Scientist: The target is a carboxypeptidase-like regulatory domain-containing protein from Bacteroides, with this sequence: MSTLAQAQSITVKGNVVDSNGEPLIGVTITEHNTTNGAITDINGNFSITCAKGATLKFSYIGYKDVIKTATGTNLKVVLTEDSQALDEVVVVGYGTQKK

The starting minibinder is: SAEIRRIIGAFFDSQAPLAEKVSDRYSPRAKSEHFGLAVPLYHQQMMADVAEGEKAFAQRVFDEEKAKFDAKMAALFREMERRRAARNQ

Predicted complex (target, then binder):
């Protein structure tokens, strides 16, 4: 029991930049099939503790998603702008009660 | 302190222009999905970094800045609805 209580965990740290090398603030990193996540800081740096070998999704609005596997402790990620989008539907409920 | 207010403000200031810049290309649902994840993650990480004696102040500042951000997002979503209706096919 105690020797097999948990899958191995790894702490993945890294940096997320755009195609120009500029740090991206607020990129979300999520561990697939979990509620575990992290977010990049003002320098584009992140740290996430997750299952070793987990699939990590880097997501930023306006940019294409990037998928990485949690196998190293230092990860460099470049996000590319997504020129493809269709603005489809209006949501009216967000924040409307404030005023 | 003033530093805490500045740091929290900078996060939200970085996110609001992003939503505005991509508003015509991305649905309100896509924006809600991003910010509905990013804002709670930031809150969690910010609170972990703040000294114990500063947490109550940081929480209050976060709530204030989030309220401003939410109002701005709601206004943006209404404007997108108006633009879509005006362009309506």
């Amino acid at each position: 029991m105690s020797t097999l209580a948990q899958a191995q965990s790894i702490t993945v740290k890294g940096n997320v930049v755009d195609s120009n090398g500029e740090p991206l603030i607020g990129v979300t990193i999520t561990e697939h099939n979990t509620t575990n996540g992290a977010i990049t800081d003002i320098n584009g740096n992140f740290s996430i503790t997750c299952a070793k070998g987990a699939t990590l999704k880097f997501s930023y609005i306006g940019y294409k998603d990037v998928i990485k596997t949690a196998t190293g402790t230092n990860l460099k990620v470049v996000l590319t702008e997504d020129s493809q989008a269709l603005d489809e539907v209006v949501v009216v409920g967000y924040g409307t009660q404030k005023k | 302190s003033a530093e805490i207010r500045r740091i929290i403000g900078a996060f939200f200031d970085s996110q609001a222009p992003l939503a505005e810049k991509v508003s015509d290309r991305y649905s309100p649902r896509a924006k809600s999905e991003h910010f509905g994840l990013a804002v709670p993650l930031y809150h969690q990480q910010m609170m972990a970094d703040v000294a114990e004696g500063e947490k109550a102040f940081a929480q209050r500042v976060f709530d204030e800045e989030k309220a401003k951000f939410d109002a701005k997002m709601a206004a943006l979503f209404r404007e997108m609805e108006r633009r879509r209706a005006a362009r309506n096919q």

Colleague: All structures and outcomes here are computed, and none is measured.

Scientist: What happens with Gln15→His in the binder's first helix, together with Ser27→Pro in the following loop?

Colleague: That mutant is predicted to bind more weakly and has no reliable placement on the target. Gln15 hydrogen-bonds to the backbone of target Ile25, while Ser27 makes no lasting contact. Histidine may miss that bond, or proline may distort the loop.

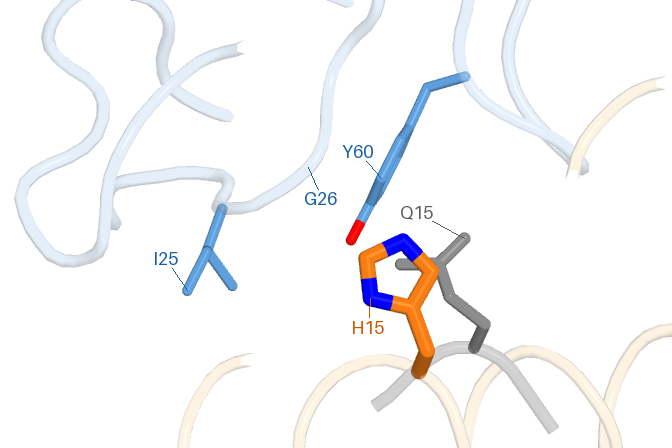
Gln15→His near target Ile25, Gly26 and Tyr60, with the old side chain gray, the new one orange and target residues blue. The close-ups each come from a single predicted structure, whose polar contacts are dashed; only those that persist from model to model count as bonds in the text.

Scientist: And Ser14→Met in the first helix, with Tyr42→Trp in the second?

Colleague: Predicted binding is weaker, and the docking becomes uncertain. In the baseline, Ser14 rests against target Ile25 and Tyr42 against target Ile39. Both replacements are bulkier, so either could crowd the interface.

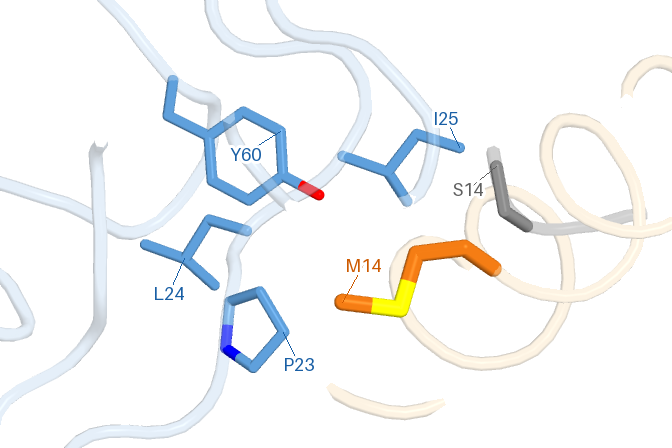
Ser14→Met beside target Pro23, Leu24, Ile25 and Tyr60.

Scientist: What about Ser14→Gln alone?

Colleague: It is expected to bind more weakly, with no dependable binding arrangement. Here position 14 alone is responsible. Glutamine is polar like serine but longer, which suggests little room beside target Ile25.

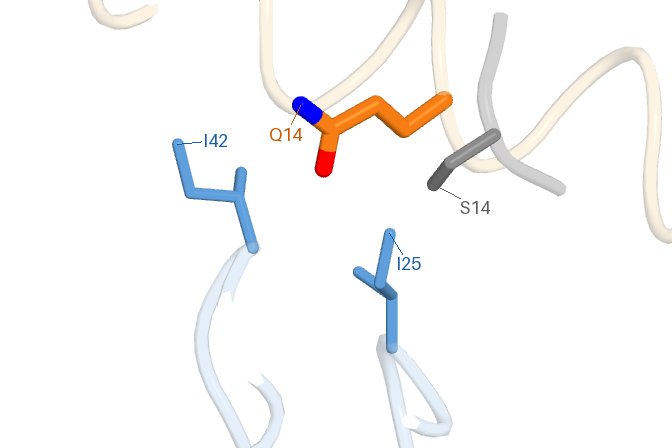
Ser14→Gln with target Ile25 and Ile42.

Scientist: How does Tyr26→Asn in the loop fare with Leu37→His in the second helix?

Colleague: The prediction is weaker binding, without a clear docking position. Tyr26 lies against target Ile61, Gly62 and Ala85, and Leu37 against target Thr28. Both substitutions replace largely nonpolar surface with polar groups, and their effects can't be separated.

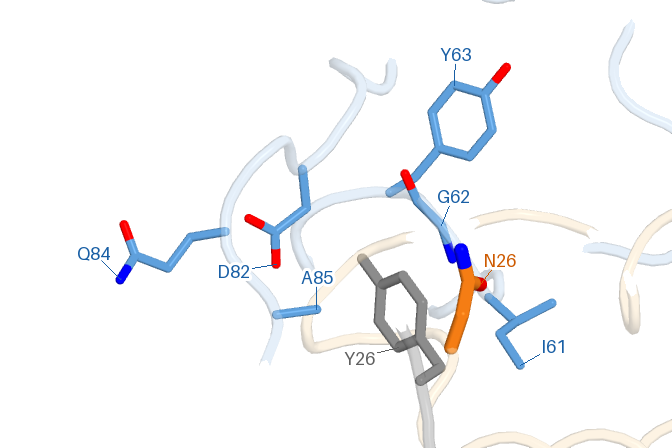
Tyr26→Asn on the earlier design's pose, near target Ile61, Gly62 and Ala85.

Scientist: Suppose it is Tyr26→Leu, with Arg78→Val in the third helix.

Colleague: Predicted binding is about the same, so the baseline stays. Leucine still touches target Ile61 and Ala85, though it loses Gly62, and binder Leu41 loses contact with target Ile39. Position 78 has no regular partner either way. A nonpolar side chain seems able to do much of the tyrosine's job.

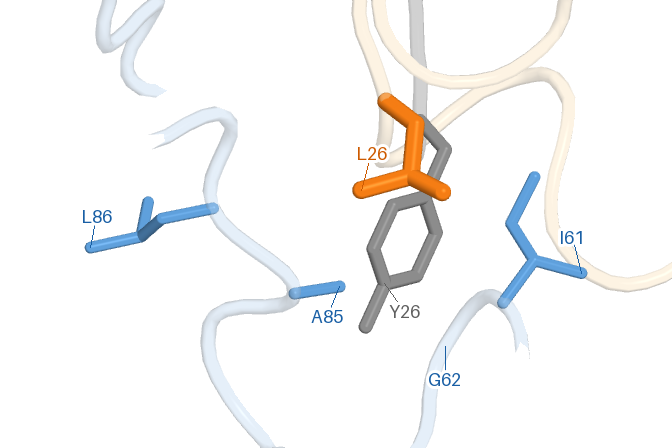
Tyr26→Leu among target Ile61, Gly62, Ala85 and Leu86.

Scientist: What does Gln45→Leu do in the second helix?

Colleague: It leaves predicted binding essentially unchanged and isn't kept. Glutamine touches target Ile39 and hydrogen-bonds to its backbone. Leucine can't make that bond, but as the binder shifts it touches both Ile39 and target Asp41, which may compensate.

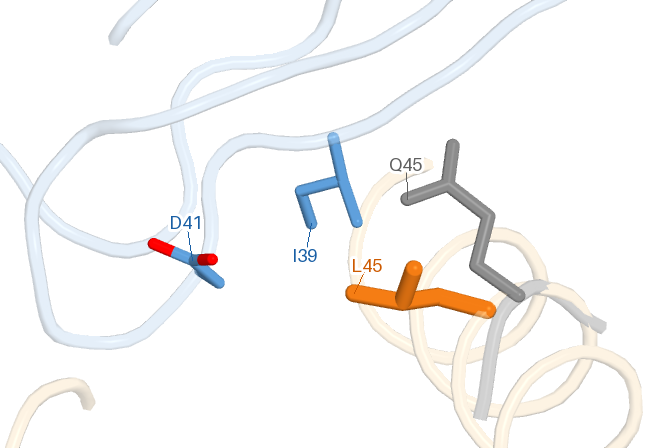
Gln45→Leu next to target Ile39 and Asp41.

Scientist: And Ala71→Arg in the third helix?

Colleague: There is no real change in predicted binding. Neither side chain engages the target consistently, so the added charge has no evident partner.

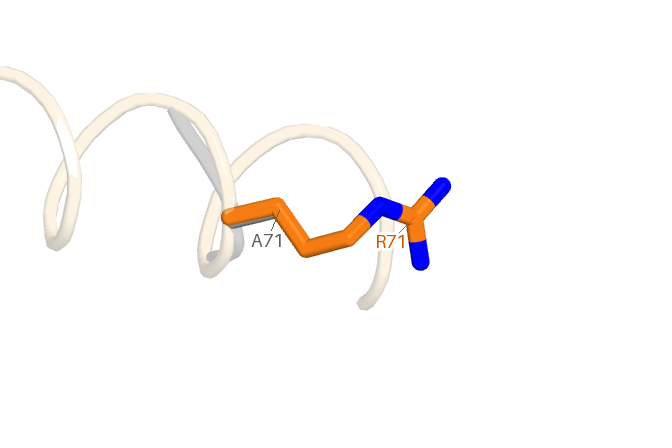
Ala71→Arg, with no target residue close enough to draw.

Scientist: Does the charge reversal Glu81→Lys, in the same helix, matter?

Colleague: The mutant is expected to bind about as well as the baseline. This position is also off the interface with either charge. Neither of these third-helix substitutions is carried forward.

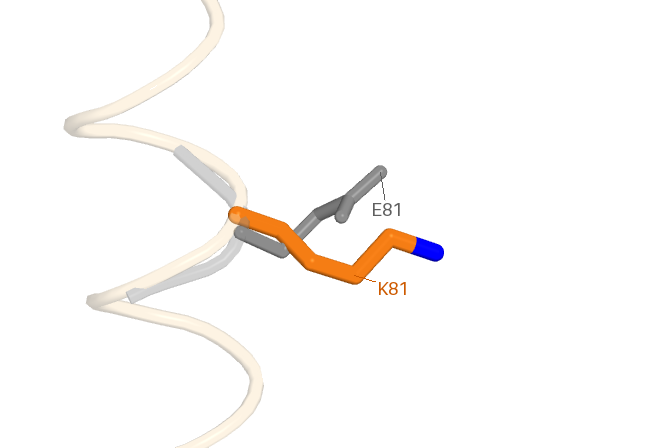
Binder Glu81→Lys, with no target residue within drawing range.

Scientist: What about Ser14→Ile with Met73→Ser in the third helix?

Colleague: Modelled binding is weaker, and the complex is poorly defined. Branched isoleucine may crowd target Ile25, in keeping with the other enlargements of Ser14. Met73 has no stable target contact, but replacing it could affect the binder's own fold.

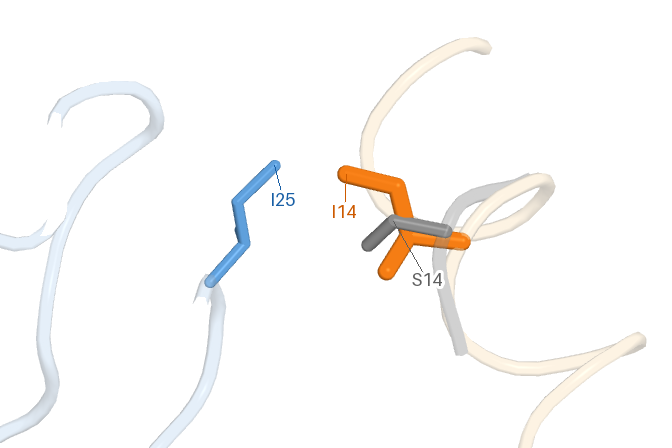
Ser14→Ile on the earlier design's pose, beside target Ile25.

Scientist: How about Leu18→Gln in the first helix with Gln45→Arg?

Colleague: This mutant is predicted to bind much more tightly and becomes the baseline. Leu18 lay against target Tyr60 and Ile61, whereas glutamine keeps the Tyr60 contact and hydrogen-bonds to the Ile61 backbone. Arg45 preserves the contact and backbone bond with target Ile39. It adds a hydrogen bond to the backbone of target Asn45 and lies against target Asp41, forming a salt bridge. The binder also shifts, and its Phe35 meets target Ile61.

Both substitutions supply partners for polar groups on the target, which plausibly explains the gain, but neither can take the credit alone.

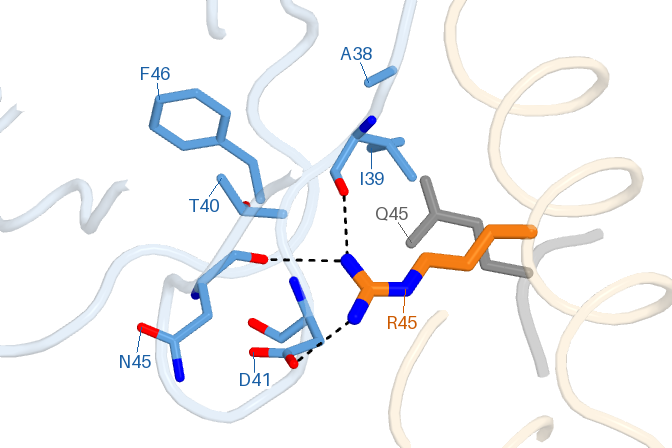
Gln45→Arg near target Ile39, Asp41 and Asn45.

Scientist: From there, what do Asp24→Asn and Tyr26→Gln do in the loop?

Colleague: They give much weaker predicted binding and no trustworthy docking. Asp24 only grazes target Glu88 and Val91, while Tyr26 now covers target Ile61 and Gly62 and hydrogen-bonds to the Gly62 backbone. Losing the ring is the likelier cause. That would fit the asparagine and leucine mutants at 26, although each carries a second substitution too.

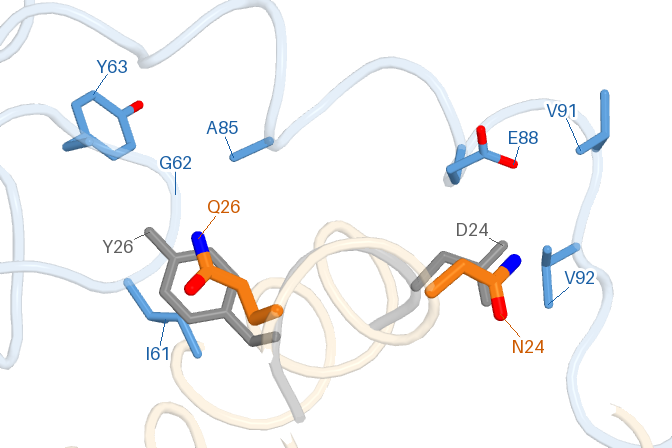
Tyr26→Gln and Asp24→Asn near target Ile61, Gly62, Glu88 and Val91.

Scientist: And Phe11→Trp in the first helix?

Colleague: Tighter binding is predicted, and this becomes the baseline. Phenylalanine touches target Ile25 and Ile39. Tryptophan keeps both, extends to Gly26, Asp41 and Ile42, and hydrogen-bonds to the Thr40 backbone. Its larger ring system and its NH donor, which phenylalanine lacks, both appear to suit this patch. Elsewhere, binder Ile7 reaches target Ile42 and binder Tyr26 hydrogen-bonds to target Asp82, while binder Phe35 loses target Ile61.

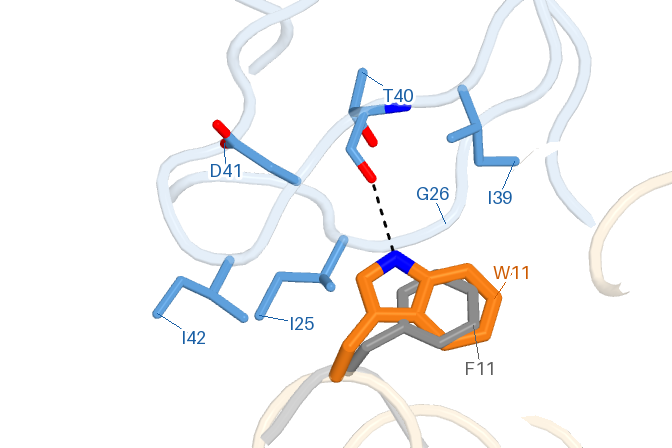
Phe11→Trp among target Ile25, Gly26, Ile39, Thr40, Asp41 and Ile42.

Scientist: What is the effect of Arg45→Tyr?

Colleague: The mutant is expected to bind more weakly. Tyrosine still touches target Ile39 and Asp41, and hydrogen-bonds to the latter. It loses the salt bridge and the bonds to the backbones of target Ile39 and Asn45. Arginine's combination of charge, reach and multiple donors is probably what counts, since glutamine and leucine lack it too.

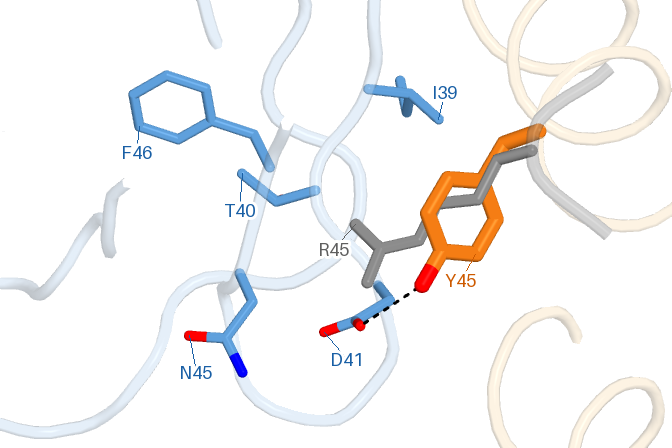
Arg45→Tyr near target Ile39, Asp41 and Asn45.

Scientist: What about Leu41→Met in the second helix, with Arg87→Gln in the third?

Colleague: Predicted binding is much weaker. Leu41 sits across target Thr28, Gly37, Ala38 and Ile39. Methionine loses Ala38, and binder Tyr26 loses its bond to target Asp82. Position 87 is clear of the interface before and after. Branched leucine may fit these strands better than flexible methionine, but the contacts don't fully explain so large a drop.

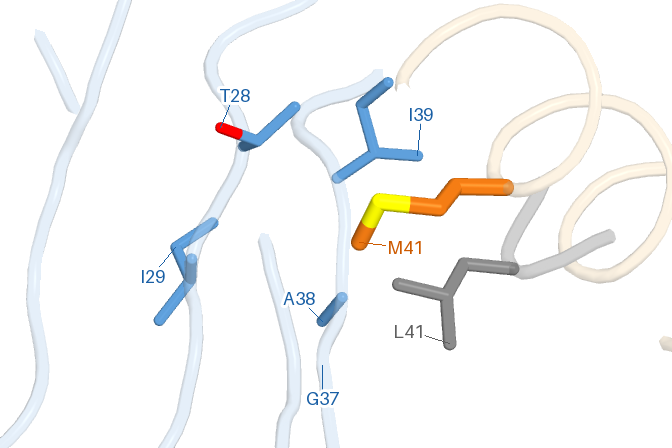
Leu41→Met against target Thr28, Gly37, Ala38 and Ile39.

Scientist: And Trp11→Arg with Ser14→Phe?

Colleague: The pair is predicted to bind far more weakly, with no convincing bound structure. It removes the tryptophan that spans target Ile25, Ile39 and Ile42 and bonds to the Thr40 backbone. It also puts a ring where small Ser14 meets target Ile25. Either could be enough.

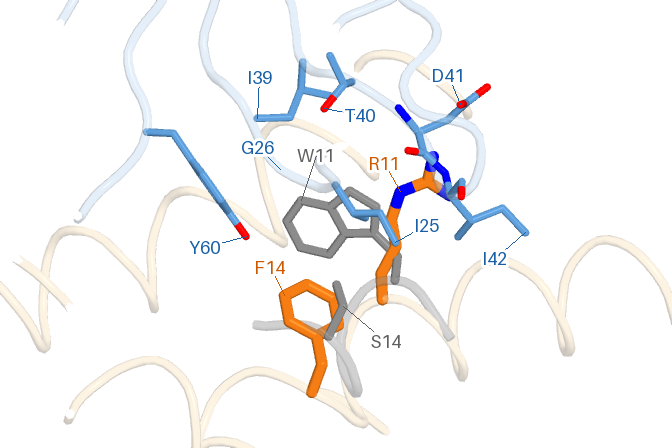
Trp11→Arg and Ser14→Phe on the earlier design's pose, near target Ile25, Ile39, Thr40 and Ile42.

Scientist: How do Ala10→Ile and Pro17→Ala fare, both in the first helix?

Colleague: The mutant is predicted to bind more tightly and takes over as the baseline. Alanine only brushes target Ile42, whereas isoleucine makes proper nonpolar contact with it. Position 17 has no consistent target contact either way, but removing a proline may steady the helix. Both could contribute.

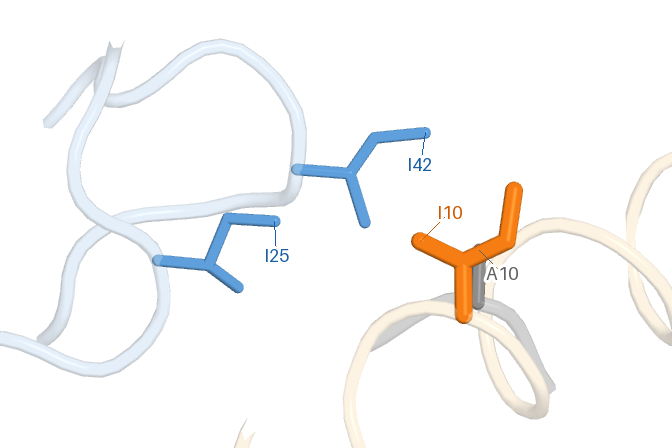
Ala10→Ile with target Ile25 and Ile42.

Scientist: What happens with Gln15→Glu and Gln18→Asn?

Colleague: Binding is expected to be weaker. Asn18 keeps the contact with target Tyr60 and the bond to the Ile61 backbone, and binder Lys21 gains a hydrogen bond to target Tyr63. Glu15, however, loses the bond to the backbone of target Ile25 and only skims Ile25, Gly26 and Tyr60. Glutamate lacks glutamine's amide donor, making it the likelier cause, though the pair doesn't prove that.

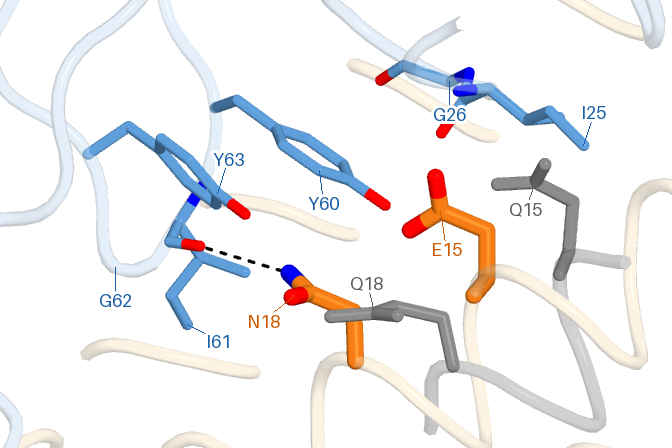
Gln18→Asn and Gln15→Glu near target Ile25, Gly26, Tyr60 and Ile61.

Scientist: And Gln15→Arg alone?

Colleague: Much weaker binding is predicted. Arginine keeps the bond to the backbone of target Ile25, adds contact with Gly26 and Tyr60, and even hydrogen-bonds to Tyr60. The contacts don't explain the loss. Taken with histidine and glutamate, it suggests that the site prefers glutamine's size and neutral amide.

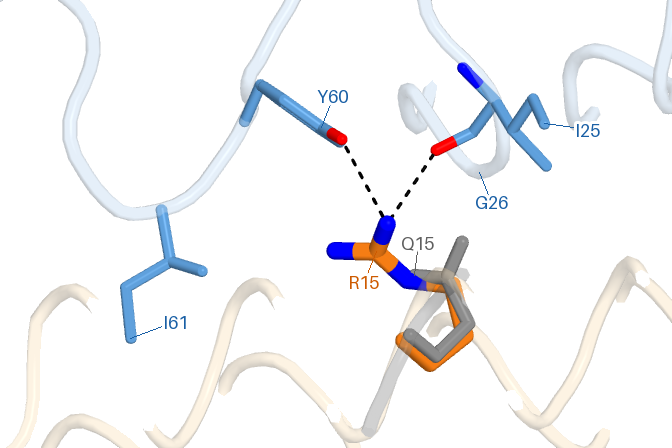
Gln15→Arg beside target Ile25, Gly26, Tyr60 and Ile61.

Scientist: Which design is best overall?

Colleague: The one carrying Ala10→Ile, Phe11→Trp, Pro17→Ala, Leu18→Gln and Gln45→Arg. It is predicted to bind much more tightly than the starting design, with a confidently modelled interface.

Its sequence is: SAEIRRIIGIWFDSQAAQAEKVSDRYSPRAKSEHFGLAVPLYHQRMMADVAEGEKAFAQRVFDEEKAKFDAKMAALFREMERRRAARNQ

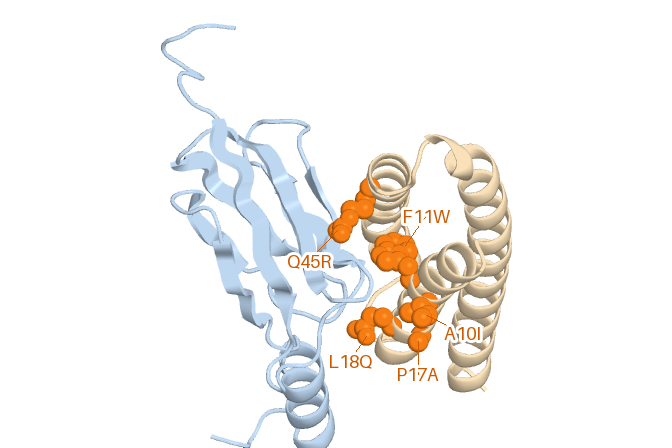
The final complex, with the target pale blue, the binder pale orange and the side chains that differ from the start shown as orange spheres.

Scientist: So what does this target want from a binder?

Colleague: The predictions favor nonpolar cover for its exposed isoleucines, combined with hydrogen bonds to its backbone. Binder Trp11 does both, spanning target Ile25, Ile39 and Ile42 while bonding to Thr40. Binder Ile7 and Ile10 add cover at target Ile42. Binder Leu37, Leu41 and Tyr42 lie over the strands bearing target Thr28 and Ile39, while Val22, Tyr26, Lys31 and His34 surround target Ile61.

Among the binder's polar residues, the predictions favor glutamines at 15 and 18 for the backbones of target Ile25 and Ile61, and arginine at 45 for target Asp41 and the nearby backbone. Binder Lys21 also forms a salt bridge with target Glu81, though no mutant tests it.

They argue against enlarging Ser14 or replacing Gln15 or Arg45. Less firmly, because the substitutions come in pairs, they disfavor arginine at 11, small polar amides at 26 and methionine at 41. Surface changes on the third helix appear to offer little.